Biochemist: The target is a bacterial bAvd-like domain-containing protein.

Target sequence: MDIQTKTDIIHQKIYDFLLYIYPLLAKYPKFEKFSLQTATRNAILEMLQEVIKWDKTATKSHLYTVDTALQESKELLRLAHDLEYSAMNARHYGESCRKLKEIGVMLGEMIEEVKTRK

Starting nanobody: QVQLQESGGGLVQPGGSLRLSCAASGFTLSISIMSWVRQAPGEGREWVSDILHRGDGTFYADSVKGRFTIARDNVKNTLYLLMDSLKSDDTAVYYCARWADGQDDPRDDYIHWGQGTQVTVSS

Co-folded model of the target and the binder:
Amino acid sequence: MDIQTKTDIIHQKIYDFLLYIYPLLAKYPKFEKFSLQTATRNAILEMLQEVIKWDKTATKSHLYTVDTALQESKELLRLAHDLEYSAMNARHYGESCRKLKEIGVMLGEMIEEVKTRK
Amino acid sequence: QVQLQESGGGLVQPGGSLRLSCAASGFTLSISIMSWVRQAPGEGREWVSDILHRGDGTFYADSVKGRFTIARDNVKNTLYLLMDSLKSDDTAVYYCARWADGQDDPRDDYIHWGQGTQVTVSS
């Protein structure tokens, strides 16, 4: 599977993850609306923005930024889970982790591939 | 005024099937997170299933996974629970419930409940 096909796949997986996660974020406690909710949404949106920039420019730094945003997203979702917010309960958090792992595995393959190219 | 009306319960033999319906009015079901919750006699409420309003997220309690299916008909504004391979342990009152928009209490999931429909699984 070539790098362009992987790019198209993770782009779609990131978009689908946003469709999945948006309604859950909206159910966070009201006092989180401009804090954890917004921070988490922004980290996930950054994954989308940076995969598009990677696709359009082929600049490695954008691909690395997708990875950084992925890790931030995981930690912010874990925080909501550890705070026992109902929207990020064990089942919703578990599915979130599964979806993000799918993206992360392919992203890791892409990062290794671009490291070995000149 | 929001209203949730469950129906489709009844008496069924072990191994049987039922379809529960939850007719929603006063809000749009397709943009809501909805749950089925059940309560057996003398017990607390037990979460059964969720359906998310965007994306294809459905979730099930381990006790019903593979036997129950949650579904939604957005045209009829109706939620369903399809129950197969019913067991005596499934005997309970079944409620549909709507998730709150932005929670005042992070432990309080639901703002609207139906009146419930009785499911009895008896040989």

Structural biologist: All structures and outcomes here are computed predictions, judged at the binding interface, rather than measurements.

Biochemist: Numbering sequentially along each chain, what does G55→I do in the binder's CDR2?

Structural biologist: The mutant scores far below the starting design, which remains the incumbent. Glycine only grazes target L19, and with isoleucine the binder cannot be placed reliably. The loop may need glycine's small size or backbone freedom.

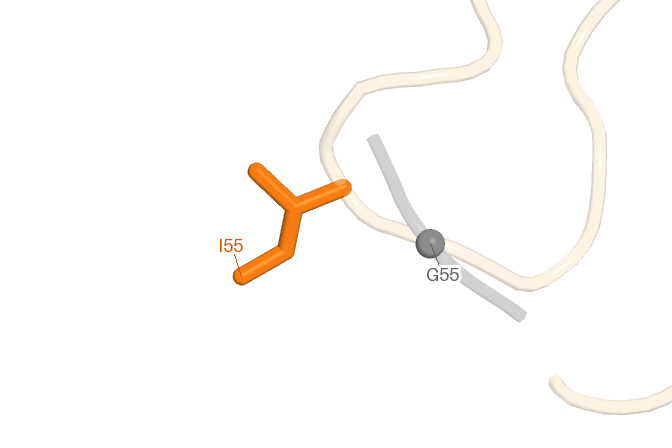
G55→I laid onto the earlier pose, with the old residue gray and the new orange; target residues, blue in close-ups, are too distant to appear. Throughout, dashed lines are the polar contacts of just the one model drawn; some don't hold up in repeat predictions, and the text doesn't count them.

Biochemist: What about D101→Q in CDR3?

Structural biologist: It is expected to hurt greatly. Aspartate forms a salt bridge with target K27, whereas the glutamine mutant has no trustworthy pose. That suggests the negative charge helps anchor the loop.

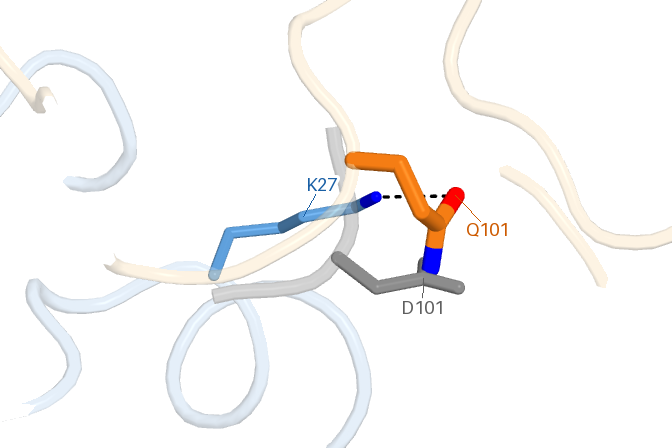
D101→Q, with target K27.

Biochemist: And H53→P in CDR2?

Structural biologist: This mutant is far more likely to bind, by the model, and becomes the incumbent. Both residues rest against target P23, and binder Q103 loses a backbone hydrogen bond to target K30, so the contacts don't explain the gain. Proline may hold CDR2 in a suitable shape.

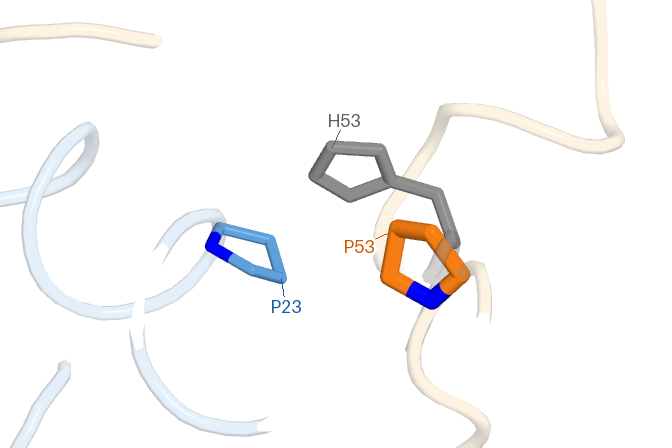
H53→P, with target P23.

Biochemist: How does P106→A in CDR3 fare?

Structural biologist: It scores about level with the incumbent and isn't kept. Proline lies against target P29 and Y85 and hydrogen-bonds through its backbone to target S86. Alanine makes no stable contact, and binder W99 loses a backbone hydrogen bond to target K27. Why these losses cost so little is unclear.

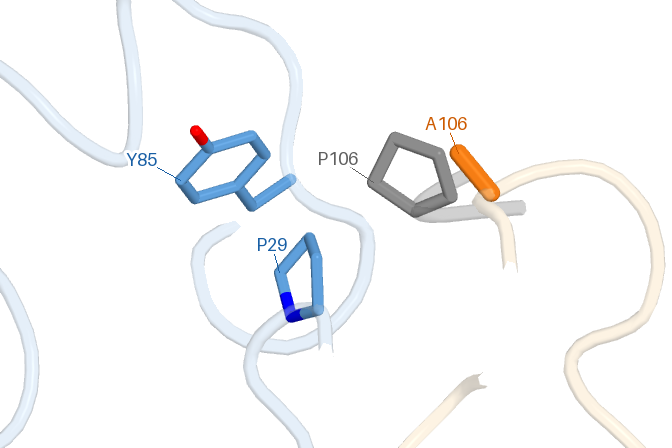
P106→A, with target P29 and Y85.

Biochemist: What happens with Q103→P in the same loop?

Structural biologist: It is expected to help, and joins P53 in the incumbent. Glutamine only brushes target Y28, P29 and K30. Proline nestles against target K27 and P29 and restores the backbone hydrogen bond to K30. Binder R107 gains a backbone bond to target S86, though binder W99 loses its own to target K27. The ring probably both supplies packing and steadies the loop.

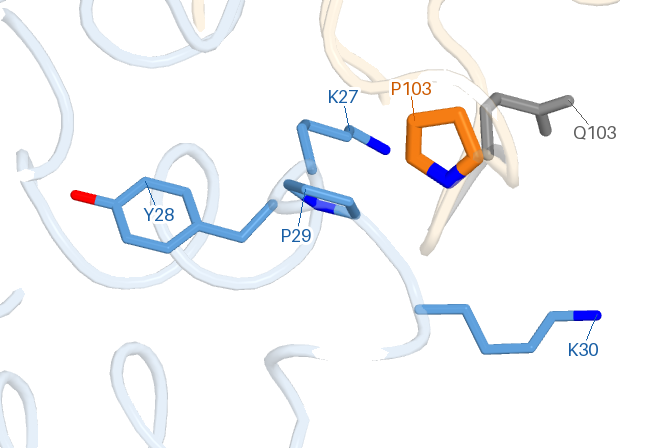
Q103→P, with target K27, Y28, P29 and K30.

Biochemist: And P103→L?

Structural biologist: Leucine scores below proline, which stays. The backbone bond to target K30 survives, but the packing against target K27 and P29 goes, as does binder R107's bond to target S86. Being hydrophobic is apparently not enough here.

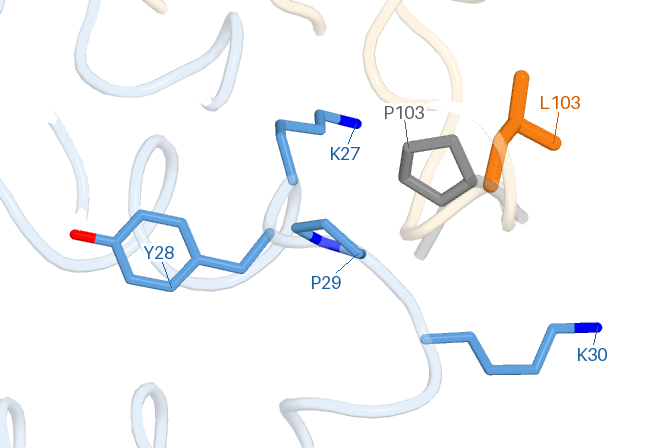
P103→L, with target K27, Y28, P29 and K30.

Biochemist: Next door, what does D104→I do?

Structural biologist: By the model, it makes the nanobody far less likely to bind. Aspartate's salt bridge with target K30 gives way to packing and a backbone hydrogen bond with target K27. Binder P103 loses its bond to target K30, and binder P106 leaves target P29 and Y85. Without the charge, the loop seems to settle differently.

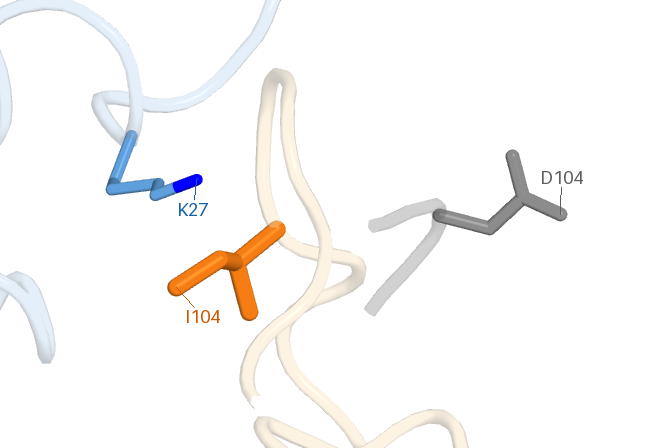
D104→I, with target K27 and the old binder laid onto the new pose.

Biochemist: What about R107→G, also in CDR3?

Structural biologist: That mutation is expected to hurt badly. Arginine makes a salt bridge with target E84 and a backbone hydrogen bond to target S86; glycine holds no lasting contact. The bridge from binder D101 to target K27 also disappears, along with some packing elsewhere, despite new contacts at binder G102 and P103. Both the lost charge and the added flexibility could contribute.

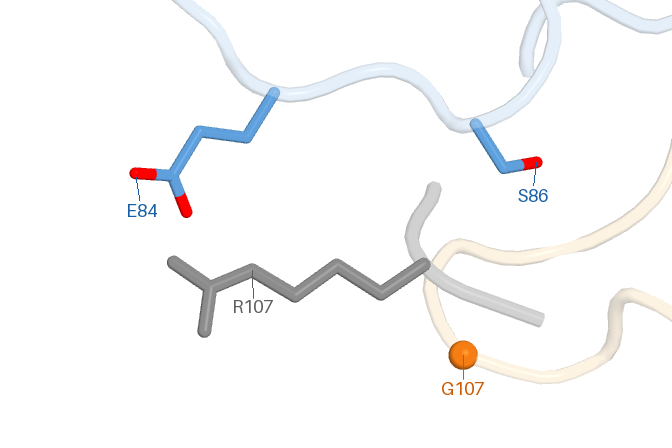
R107→G, with target E84 and S86.

Biochemist: How does D104→E compare?

Structural biologist: It is expected to make little difference, so aspartate stays. Glutamate keeps the salt bridge with target K30. Set beside the isoleucine mutant, this suggests that charge matters more than exact length.

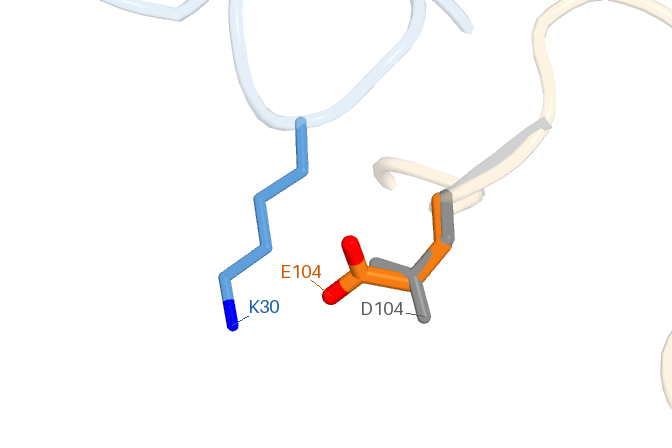
D104→E, with target K30.

Biochemist: And A100→W in CDR3?

Structural biologist: The mutant scores below the incumbent. Alanine hardly reaches target K27, while tryptophan hydrogen-bonds to it through the backbone. That doesn't account for the decline; perhaps the loop accommodates the bulky ring poorly.

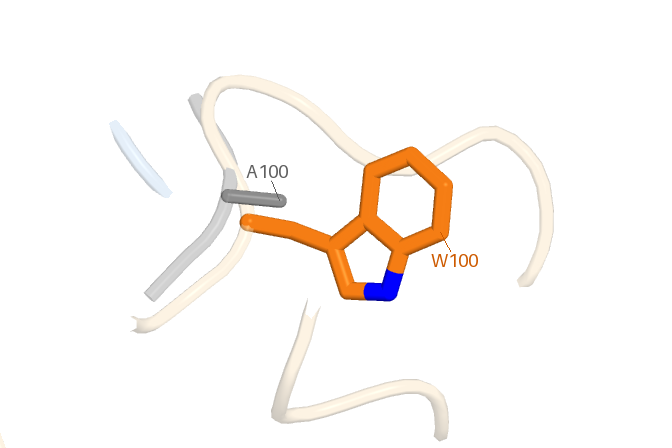
A100→W, with no target residue near enough to draw.

Biochemist: What does P106→N do?

Structural biologist: Binding becomes far less likely, by the model. Asparagine gives up proline's contacts with target P29, Y85 and S86. Other CDR3 residues gain contacts with target K27 and K30, while binder I33 loses its packing against target P23 and L24. Alanine sheds the same proline contacts at little cost, so the trouble may be asparagine's polar group or a wider shift in the pose.

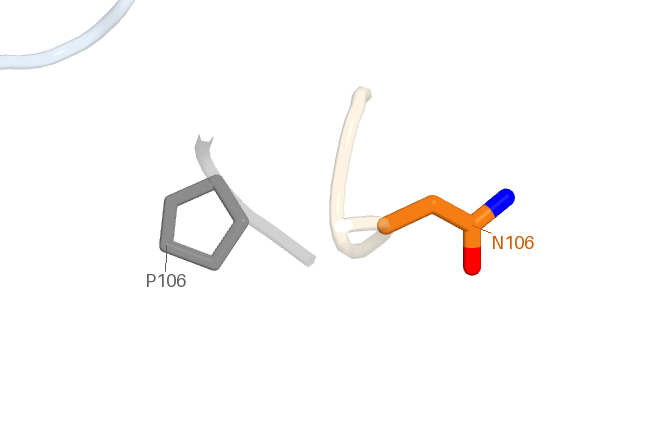
P106→N, with the old binder laid onto the new pose and no target residue near enough to draw.

Biochemist: Back in CDR2, what about F59→L?

Structural biologist: The two score about the same, and phenylalanine is retained. Its ring touches target Y20, R91, H92 and E95, and leucine keeps all but Y20. Elsewhere, CDR3 gains some contacts and loses others. A smaller hydrophobic side chain appears adequate.

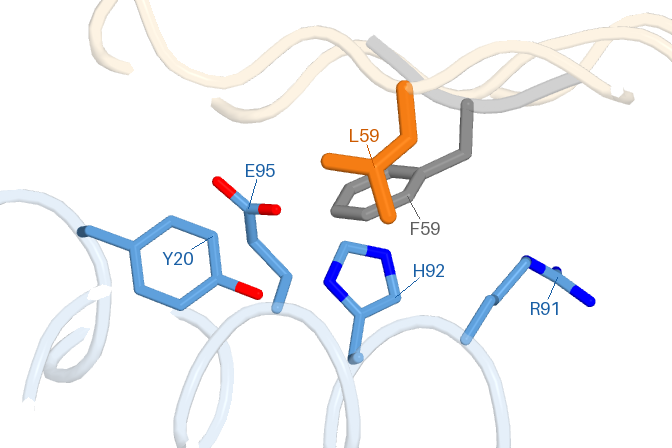
F59→L, with target Y20, R91, H92 and E95.

Biochemist: And D109→P in CDR3?

Structural biologist: It scores above the incumbent and is carried forward with P53 and P103. Both residues sit against target S86, but binder R107 now packs against target E84, its salt-bridge partner. Proline may brace this stretch, and removing a negative charge might also suit the approach to that glutamate.

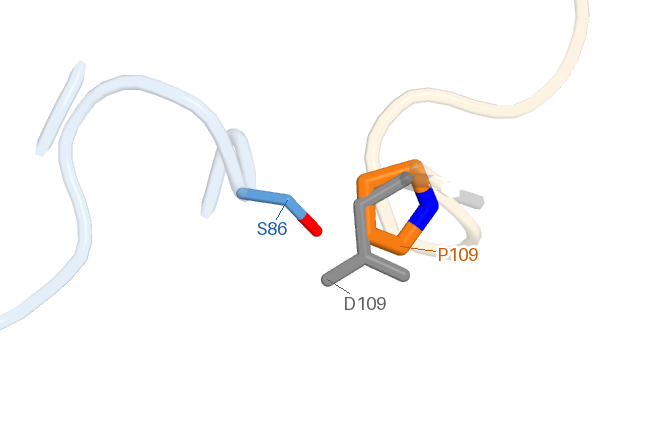
D109→P, with target S86.

Biochemist: How does P103→M fare?

Structural biologist: Methionine is expected to hurt. It keeps the packing against target K27 and the backbone bond to K30, but trades target P29 for S86. A flexible chain probably cannot restrain the loop as proline does.

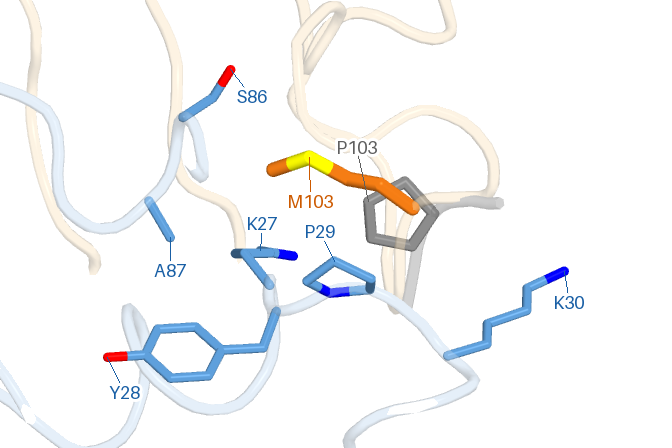
P103→M, with target K27, Y28, P29, K30, S86 and A87.

Biochemist: What happens with F59→Y?

Structural biologist: The model makes this mutant less likely to bind. Tyrosine hydrogen-bonds to target Y20 and still lies against R91 and H92, but stops packing against Y20 and E95. Binder D50 loses its hydrogen bond to target H92 and binder I33 leaves target P23, though binder P106 gains target F31. Since leucine is tolerated, fitting in the extra hydroxyl may be what disturbs the interface.

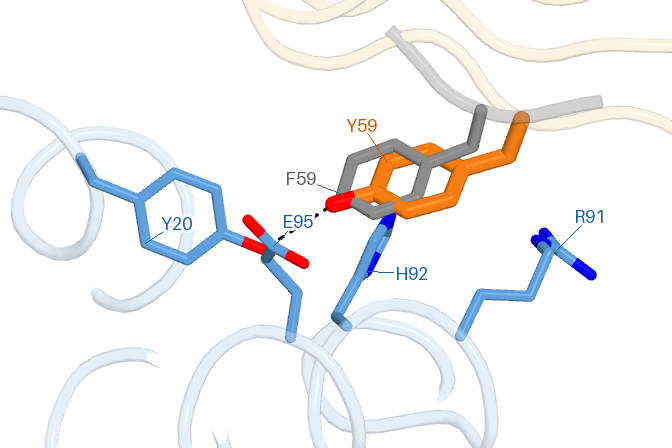
F59→Y, with target Y20, R91, H92 and E95.

Biochemist: And P103→L, now with P109 present?

Structural biologist: Again it scores below the incumbent. Leucine merely skims target K27 and K30, without proline's packing or backbone bond, and binder I33 loses contact with target P23. The preference for proline holds in both backgrounds.

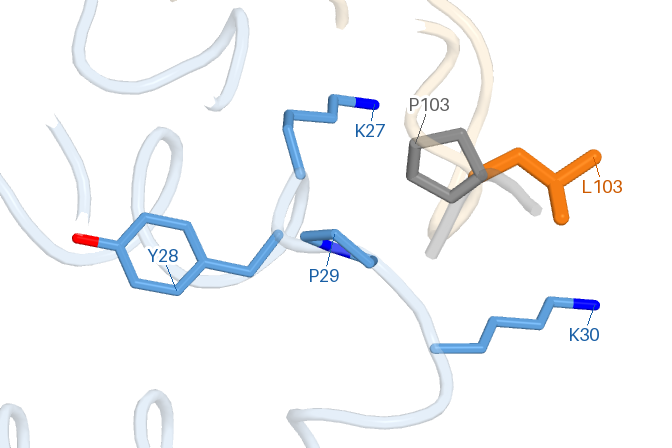
P103→L, with target K27, Y28, P29 and K30.

Biochemist: Which design comes out best overall?

Structural biologist: The one carrying H53→P, Q103→P and D109→P. It scores far above the start, and its interface is predicted with confidence.

Its sequence: QVQLQESGGGLVQPGGSLRLSCAASGFTLSISIMSWVRQAPGEGREWVSDILPRGDGTFYADSVKGRFTIARDNVKNTLYLLMDSLKSDDTAVYYCARWADGPDDPRDPYIHWGQGTQVTVSS

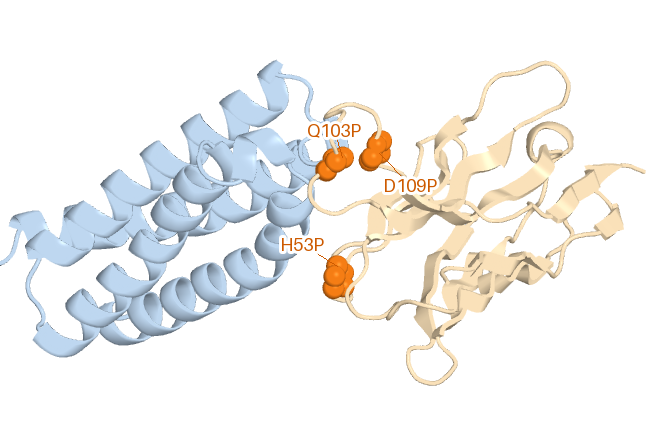
The final complex, with the target pale blue, the binder pale orange and the side chains that differ from the start as orange spheres.

Biochemist: So what does this target want from a binder?

Structural biologist: The predictions favor matched charges in CDR3: binder D101 for target K27, aspartate or glutamate at binder 104 for target K30, and binder R107 for target E84. The K30 bridge, however, is not seen in the final pose. They also favor proline at binder 53 against target P23, at 103 against target K27 and P29, and at 109 against target S86, probably for loop shape as well as contact.

Binder 59 suits a nonpolar phenylalanine or leucine beside target R91, H92 and E95. Binder I33, W47, L52, R54 and W99 add packing, and binder D50 and D56 pair with target R91 and K99 respectively, though no mutant tests those positions.

In the binder, the predictions argue against removing the charges at 101, 104 or 107, adding bulk at G55 or A100, replacing P103, or placing asparagine at 106 or tyrosine at 59.